# Fitting an antibody to the strand face of a PilZ domain

The surface this antibody Fv covers, on a PilZ domain-containing protein from Pontibacillus, is built mostly from β-strands and their adjoining loops. Leucine and valine side chains form a nonpolar patch, with glutamines, an asparagine and several acidic glutamates nearby.

Target sequence: MYYKRNEPFRYTFGTPISGVIQKAESEKEPHTYEAKILDLSQHGAKIEVVHTEKWDSDTPVLIQFTLLEEEFVANGIVKWHKLLGSTHLYGLDLETSEEWRKSLINTLKQVARNNL

Starting binder: VH: EVQLVESGPALVKPTQTLTLTCSFSGFSLSDSMDAISWIRQPPGKALEWLALILVYKKYSYITYSSSLKTRLTISKDTSKSQVVLTMTNMDPVDTATYYCARIRFSSSRSEYGFDLWGRGTLVTVSS VL: QPVLTQPPSASGTPGQRVTISCSGSSSIFSSYGVSWYQQVPGTAPKLLIYGSTKRASGVPDRFSGSKSATSASLAISGLQSEDEADYYCAAGTVSGLLATVFGGGTKLTVL

The two are predicted to dock like this:
């Protein structure tokens, strides 16, 4: 069986960027959490959230962050969770459009160039 | 044709609960990253943002104005192509034209702004 | 709650260039794009500018936007009588996901 894999562009931030995340609401009182984004790709993110309830796998979320004055908003699903010391780490799968992915990659290339 | 239409009572007494409906046509909220927001404007005064609901598939994401959030509830009824706002404990200072407006997303929230507005509905609060 | 401050009024004569300012904190303007709206009396607002500098579809190129660390500006060149309206800026805030704040508005008079 022939297997061919395209490697997605994945960026690990030297200093995590700040964003906000909300779990999909089934109740009247929405709660928005601050998130630290550790790495980011066209289809995924690794984040830290402090002092939140544990989210199980398949929890739907909406994440918002800004890179170089470009605002990004994406739906996602929690894929895994780890408790590292006092920090909750989540891996997210992001559901993204082609336009969103193109804009992200162009912005991440600029981030990388500016940090060289 | 793409449009938003606000409906609700023109007159409300103090302490009553206001219910407003935003009926939309010509687009669907569930398959796009579209949001509906409520904005009000007292006569002769500035626009004030109230609430937002973003719908994606069966999920909803909601944000309220921090100063009014204890009085506000926003919800959707996608089977009727409607978004509903309720505001409790109405007072004469809440007299305003109430608008619903749409944000569409692509790569960035700021790329579209509030690109579609209803005509607004005037709500007067008096005894 | 963050505040966007606009002058309450502005004026100009036909053919002139007029600038309307929108001032706020550096945390807002470093993190969020600014949008601008025109409101003709008795009508709903209309989007003019989004992403601080981009014109909405159908908006004449004599309308332009710019942003700095603590302020944004709407410029109208070649001022025309139909530009007489109220103008509002808007931006995101950190108070919640997709939360928005509007400026106090500027009434533009064309003399």
């Amino acid at each position: 069986m022939y297997y061919k894999r395209n490697e997605p562009f994945r960026y690990t931030f030297g200093t995590p960027i700040s964003g906000v995340i909300q779990k999909a609401e089934s109740e009247k009182e929405p709660h928005t959490y601050e998130a630290k984004i550790l790495d980011l790709s066209q289809h995924g993110a690794k984040i830290e959230v402090v002092h939140t309830e544990k989210w199980d796998s398949d929890t739907p979320v909406l994440i918002q962050f800004t890179l170089l004055e470009e605002e990004f908003v994406a739906n996602g699903i929690v894929k895994w969770h780890k408790l590292l010391g006092s920090t909750h780490l989540y891996g997210l799968d992001l559901e993204t459009s082609e336009e969103w992915r193109k804009s992200l990659i162009n912005t991440l290339k600029q981030v990388a160039r500016n940090n060289l | 044709e793409v449009q938003l239409v606000e409906s609700g009572p023109a007159l409300v007494k103090p302490t009553q609960t206001l219910t407003l409906t935003c009926s939309f046509s010509g687009f669907s909220l569930s398959d796009s990253m579209d949001a509906i927001s409520w904005i009000r404007q007292p006569p002769g005064k500035a626009l004030e943002w109230l609430a937002l609901i973003l719908v994606y598939k069966k999920y909803s994401y909601i944000t309220y104005s921090s100063s009014l959030k204890t009085r506000l509830t926003i919800s959707k009824d996608t089977s009727k192509s409607q978004v509903v706002l309720t505001m409790t404990n109405m007072d004469p200072v809440d007299t305003a034209t109430y608008y619903c407006a749409r944000i569409r997303f692509s790569s960035s929230r700021s790329e579209y702004g509030f690109d579609l507005w209803g005509r607004g509905t005037l709500v007067t609060v008096s005894s | 709650q963050p505040v966007l401050t606009q002058p309450p009024s502005a004026s100009g004569t036909p053919g002139q260039r007029v600038t309307i300012s929108c001032s706020g904190s550096s945390s807002i303007f470093s993190s969020y794009g600014v949008s601008w709206y025109q409101q003709v009396p008795g009508t709903a607002p209309k989007l003019l500018i989004y992403g601080s500098t981009k014109r909405a579809s159908g908006v004449p190129d004599r309308f332009s936007g710019s942003k700095s660390a603590t302020s944004a500006s709407l410029a109208i060149s070649g001022l025309q009588s139909e530009d007489e309206a109220d103008y509002y800026c808007a931006a995101g805030t950190v108070s919640g996901l997709l939360a928005t704040v509007f400026g106090g508005g500027t009434k533009l008079t064309v003399l």

Residues are numbered sequentially along each chain, not by an antibody scheme. All structures and outcomes here are computed rather than measured, and each change in binding reflects how a prediction rates that mutant's interface.

At the start, heavy M33, L54 and Y61 and light L97 gather around target L62, while heavy M33 and F105 lie against target V73. Heavy Y56 hydrogen-bonds to target E95, and heavy K57 forms a salt bridge with it. Each mutant is made from, and compared with, the working design, meaning the best design so far.

## The patch around target L62 and V73

The first mutant combines heavy L54G and heavy F105G, and is predicted to be severely harmful. Heavy L54 in CDR-H2 rests on target L62, and heavy F105 in CDR-H3 covers target V73. With glycines in their place, the binder cannot be placed reliably. Glycine removes nonpolar surface and loosens the backbone, and either effect may matter, but the cost cannot be divided between the edits.

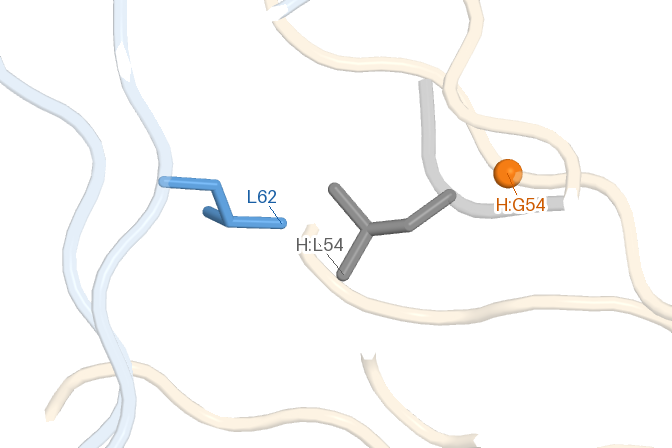
Heavy L54G is shown beside target L62, with the old side chain gray, the new residue orange and the target blue. Dashes in these pictures mark polar contacts in a single prediction; the text goes by what most predictions agree on, which may be fewer bonds.

Heavy Y61F with light L97F is computed to be strongly unfavorable. Heavy Y61 in CDR-H2 lies across target Q22, K23, A24, V61 and L62 and hydrogen-bonds to the V61 backbone. Light L97 in CDR-L3 sits among target V20, Q22, L62 and Q64. Phenylalanine removes the hydroxyl at one position and adds bulk at the other. Either could be responsible, and there is no dependable pose to inspect.

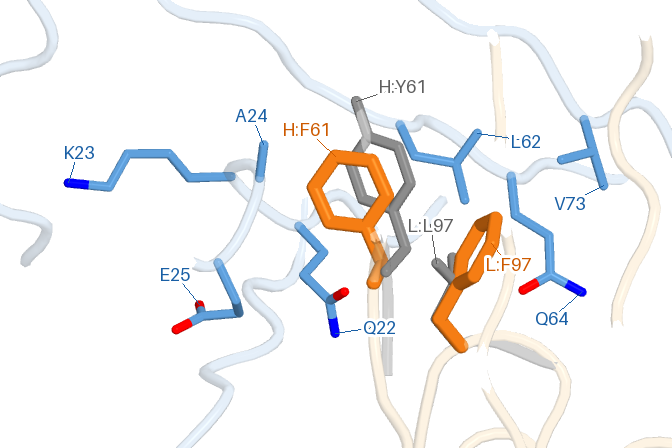
Heavy Y61F and light L97F are laid onto the earlier pose, near target Q22, A24, L62 and Q64.

Pairing heavy Y61Q with light L97A is predicted to be very harmful. Glutamine can hydrogen-bond but has no ring to lay against target L62, and alanine lacks leucine's reach. Lost packing is a plausible cause, although the binder's position is again too uncertain to confirm it.

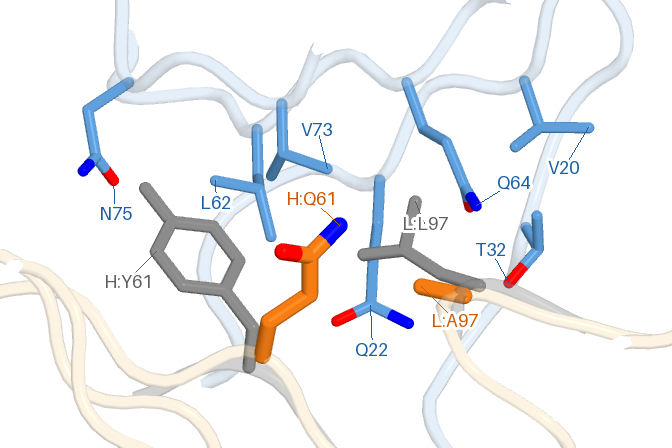
Heavy Y61Q and light L97A are overlaid on the earlier pose, with target V20, Q22, L62 and Q64.

Heavy Y61R alone is computed to be highly unfavorable. No trustworthy complex emerges, so changing this position is enough to upset the modelled interface. A flexible, charged arginine is probably a poor substitute for a flat ring beside target V61 and L62. The starting binder remains the working design.

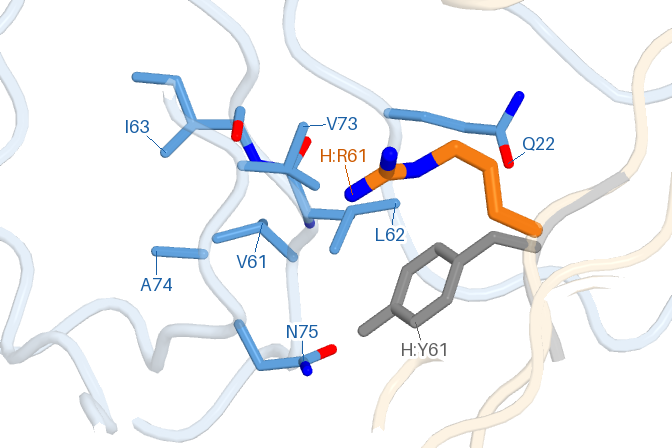
Heavy Y61R is superimposed on the earlier pose, among target Q22, V61, L62 and N75.

## CDR-L3 and target V20

Light V94P is predicted to be harmless, with no gain. The valine has no steady target contact, and proline only grazes target V20. Elsewhere, heavy S110 meets target F72 and light K54 forms a salt bridge with target E70, while heavy Y56 loses its packing against target E95. These shifts may offset one another, and the edit is not kept.

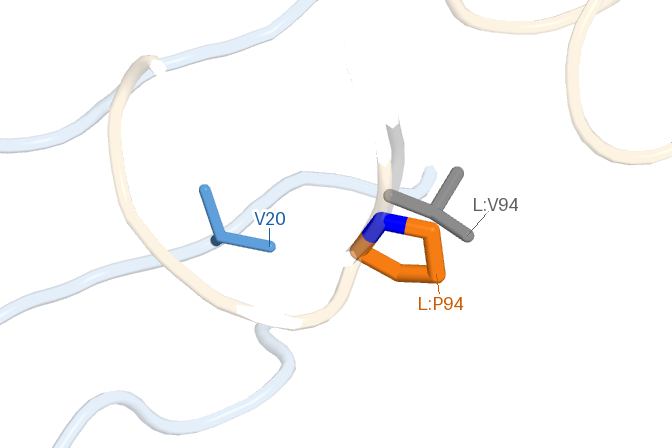
Light V94P appears next to target V20.

For light L97I, the computed effect is neutral. Isoleucine keeps target V20, L62 and Q64 and trades Q22 for I63, which suggests that a similarly sized aliphatic side chain does the same job. Heavy R109, heavy Y112 and light K67 gain contacts with target F72, E71 and E69, respectively, without improving the prediction. Leucine stays.

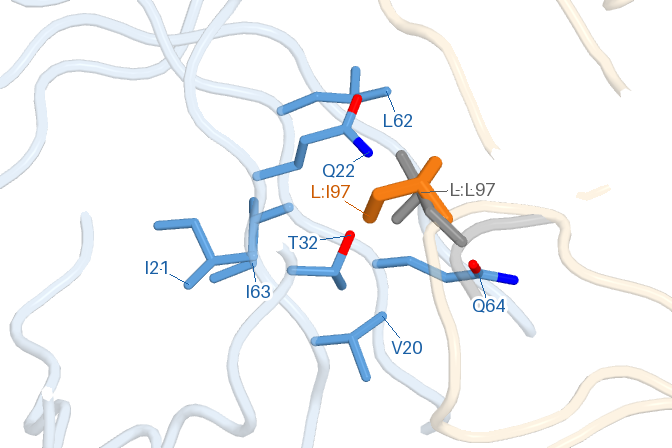
Light L97I is shown with target V20, Q22, L62, I63 and Q64.

## Around target E71 and Q64

Heavy E111G together with light Y32K is predicted to be helpful. Light Y32 in CDR-L1 only brushes target Q64 and E71, whereas the lysine forms a salt bridge with E71. Heavy E111 in CDR-H3 has no steady contact, and its replacement glycine just reaches the same glutamate. Adding a positive charge and removing a negative one plausibly suits this acidic spot, though neither edit is tested alone. Both enter the working design.

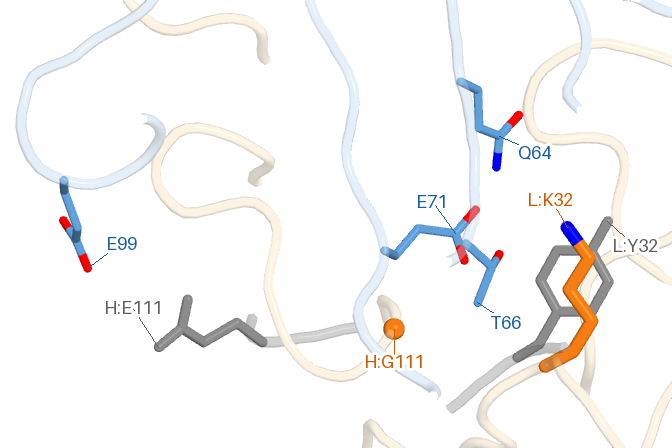
Light Y32K and heavy E111G are drawn with target Q64, T66, E71 and E99.

Light G96I, in CDR-L3, is computed to be favorable. Glycine lightly touches target T32, and isoleucine adds only a glancing contact with target Q64. More happens at other positions: light L97 gains packing against target V20, and light L98 and heavy Y112 against target V73, while heavy Y61 loses it against target Q22. A β-branched residue restricts the backbone far more than glycine, so it may steady the loop and position its neighbours. The edit is carried forward.

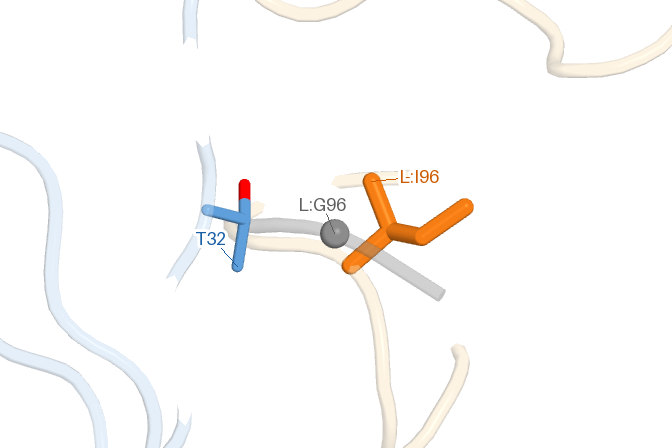
Light G96I appears beside target T32.

## The heavy-chain loops

Heavy S108G, in CDR-H3, is predicted to be harmless but brings no benefit. The serine's faint contacts with target W100 and S103 disappear, as does the packing of heavy Y112 against target E71. This side chain seems to contribute little, and the working design is unchanged.

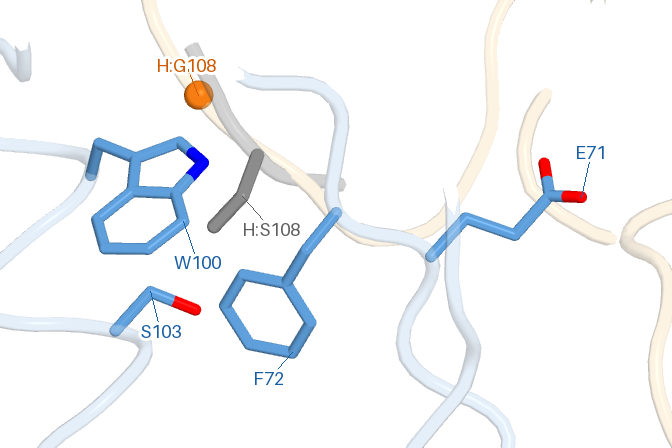
Heavy S108G is shown with target E71, F72, W100 and S103.

The mutant carrying heavy Y61W and heavy S108Y is computed to be unfavorable. In the working design, heavy Y61 hydrogen-bonds to target N75 as well as the V61 backbone. Tryptophan still packs broadly but makes neither bond, and heavy Y108 merely skims target E99 and W100. Heavy S60 and I62 also lose their backbone hydrogen bonds to target E25 and Q22, and new contacts with target E29 and E99 do not compensate. The larger ring may displace CDR-H2, although the paired edits leave the cause open. Neither is kept.

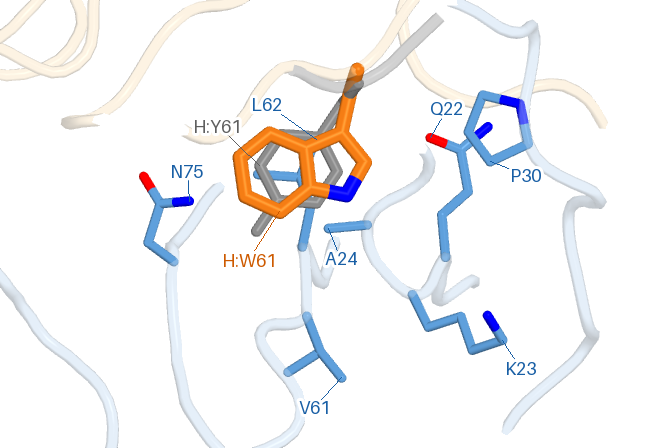
Heavy Y61W is drawn among target Q22, A24, V61, L62 and N75.

Heavy F105L is computed to be neutral. Leucine covers target V73 as phenylalanine does, so an aromatic ring appears unnecessary here. Heavy S107 gains a hydrogen bond to target S97, while heavy Y112 loses packing against target E71 and V73, and light L98 against V73. The working design keeps phenylalanine.

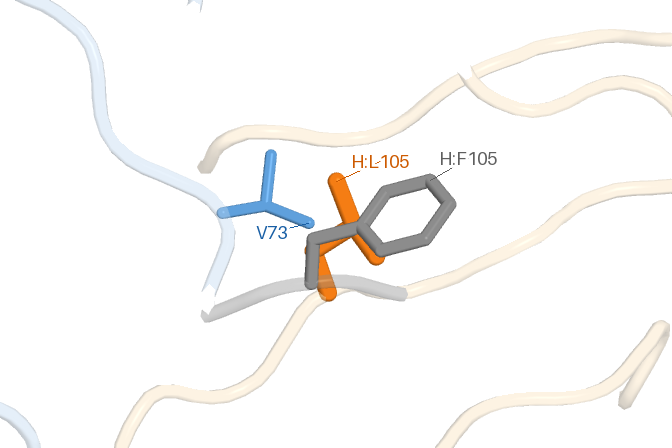
Heavy F105L appears alongside target V73.

## The periphery of CDR-L3 and CDR-H3

Light T93D is predicted to be helpful. Neither threonine nor aspartate makes steady contact with the target from this CDR-L3 position, so the contacts do not explain the result. The edit joins the working design.

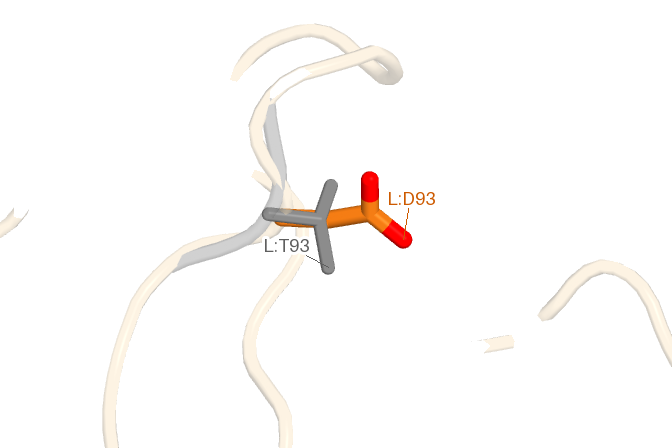
Light T93D is shown with no target residue close enough to draw.

Combining heavy S108G with light V94P is predicted to be harmless, as each was separately. Heavy S108 now only brushes target E99, whereas the glycine backbone hydrogen-bonds to target W100 and the V73 backbone. Light P94 grazes target V20, as the valine does. Heavy S110 gains contact with target E71, but heavy Y112 loses its bond to that residue's backbone and light L98 leaves target V73. The exchange seems to come out even, and neither edit is adopted.

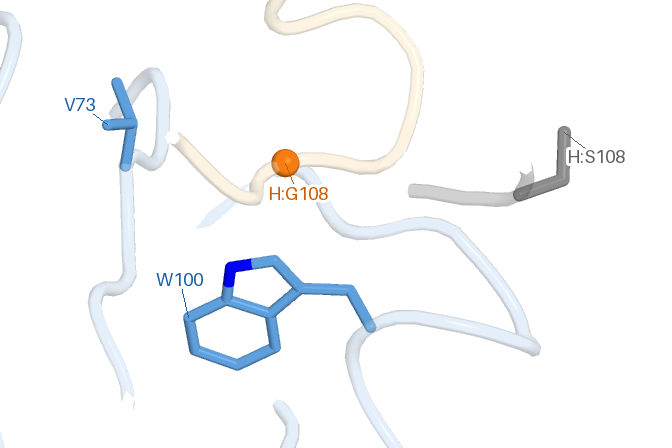
Heavy S108G is drawn near target V73 and W100, with the old binder laid onto the new pose.

## CDR-H2 and target V61

Heavy Y61T is computed to be strongly unfavorable. Threonine retains only the contact with target L62, giving up the tyrosine's other packing and its hydrogen bonds. Heavy Y59 loses target A24, and heavy I62 loses target Q22 and P30, while new framework contacts form at target K28 and E29. Threonine has a hydroxyl but is probably too short to fill the site or reach the same partners. Tyrosine stays.

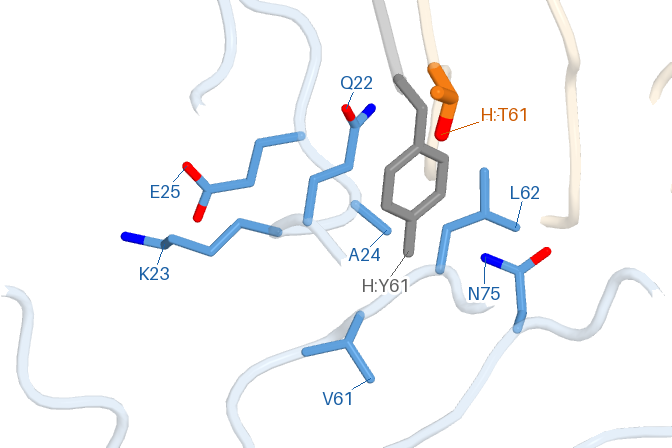
Heavy Y61T is shown among target K23, A24, V61, L62 and N75.

## What the target wants

The best design carries heavy E111G and light Y32K, T93D and G96I, and its predicted binding is far better than that of the starting binder.

Final binder: VH: EVQLVESGPALVKPTQTLTLTCSFSGFSLSDSMDAISWIRQPPGKALEWLALILVYKKYSYITYSSSLKTRLTISKDTSKSQVVLTMTNMDPVDTATYYCARIRFSSSRSGYGFDLWGRGTLVTVSS VL: QPVLTQPPSASGTPGQRVTISCSGSSSIFSSKGVSWYQQVPGTAPKLLIYGSTKRASGVPDRFSGSKSATSASLAISGLQSEDEADYYCAAGDVSILLATVFGGGTKLTVL

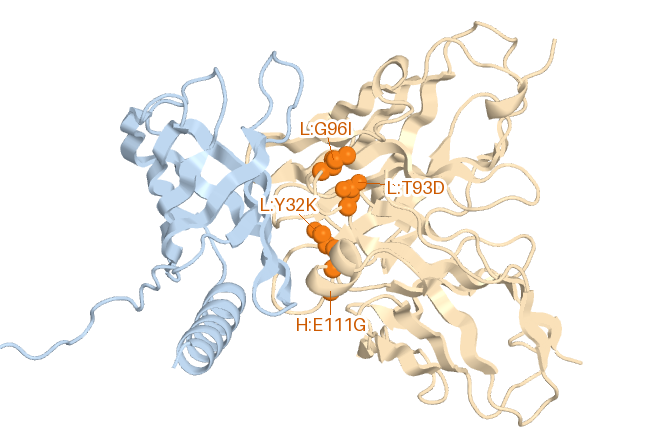
The whole final complex is shown with the target pale blue, the binder pale orange and the side chains that differ from the start as orange spheres.

The predictions most clearly favor tyrosine at heavy 61, with its ring against target K23, A24, V61 and L62 and hydrogen bonds to the V61 backbone and N75. Around target V20, L62 and V73 they favor substantial nonpolar side chains: leucine or isoleucine at light 97, and phenylalanine or leucine at heavy 105. Heavy M33, heavy Y112 and light L98 add to that cover.

Near the target's glutamates, they favor complementary charge. Light K32 pairs with target E71 and is favored in combination with glycine at heavy 111. Heavy Y56 and K57 engage target E95, though no mutant tests them. Isoleucine at light 96 and aspartate at light 93 are also favored despite little or no direct contact.

The predictions argue against replacing heavy Y61, since arginine and threonine are each very costly, and phenylalanine, glutamine and tryptophan all fare poorly in paired edits. They also disfavor reducing heavy L54 and F105 to glycine together. New contacts at the rim do not make up for disturbing this central packing.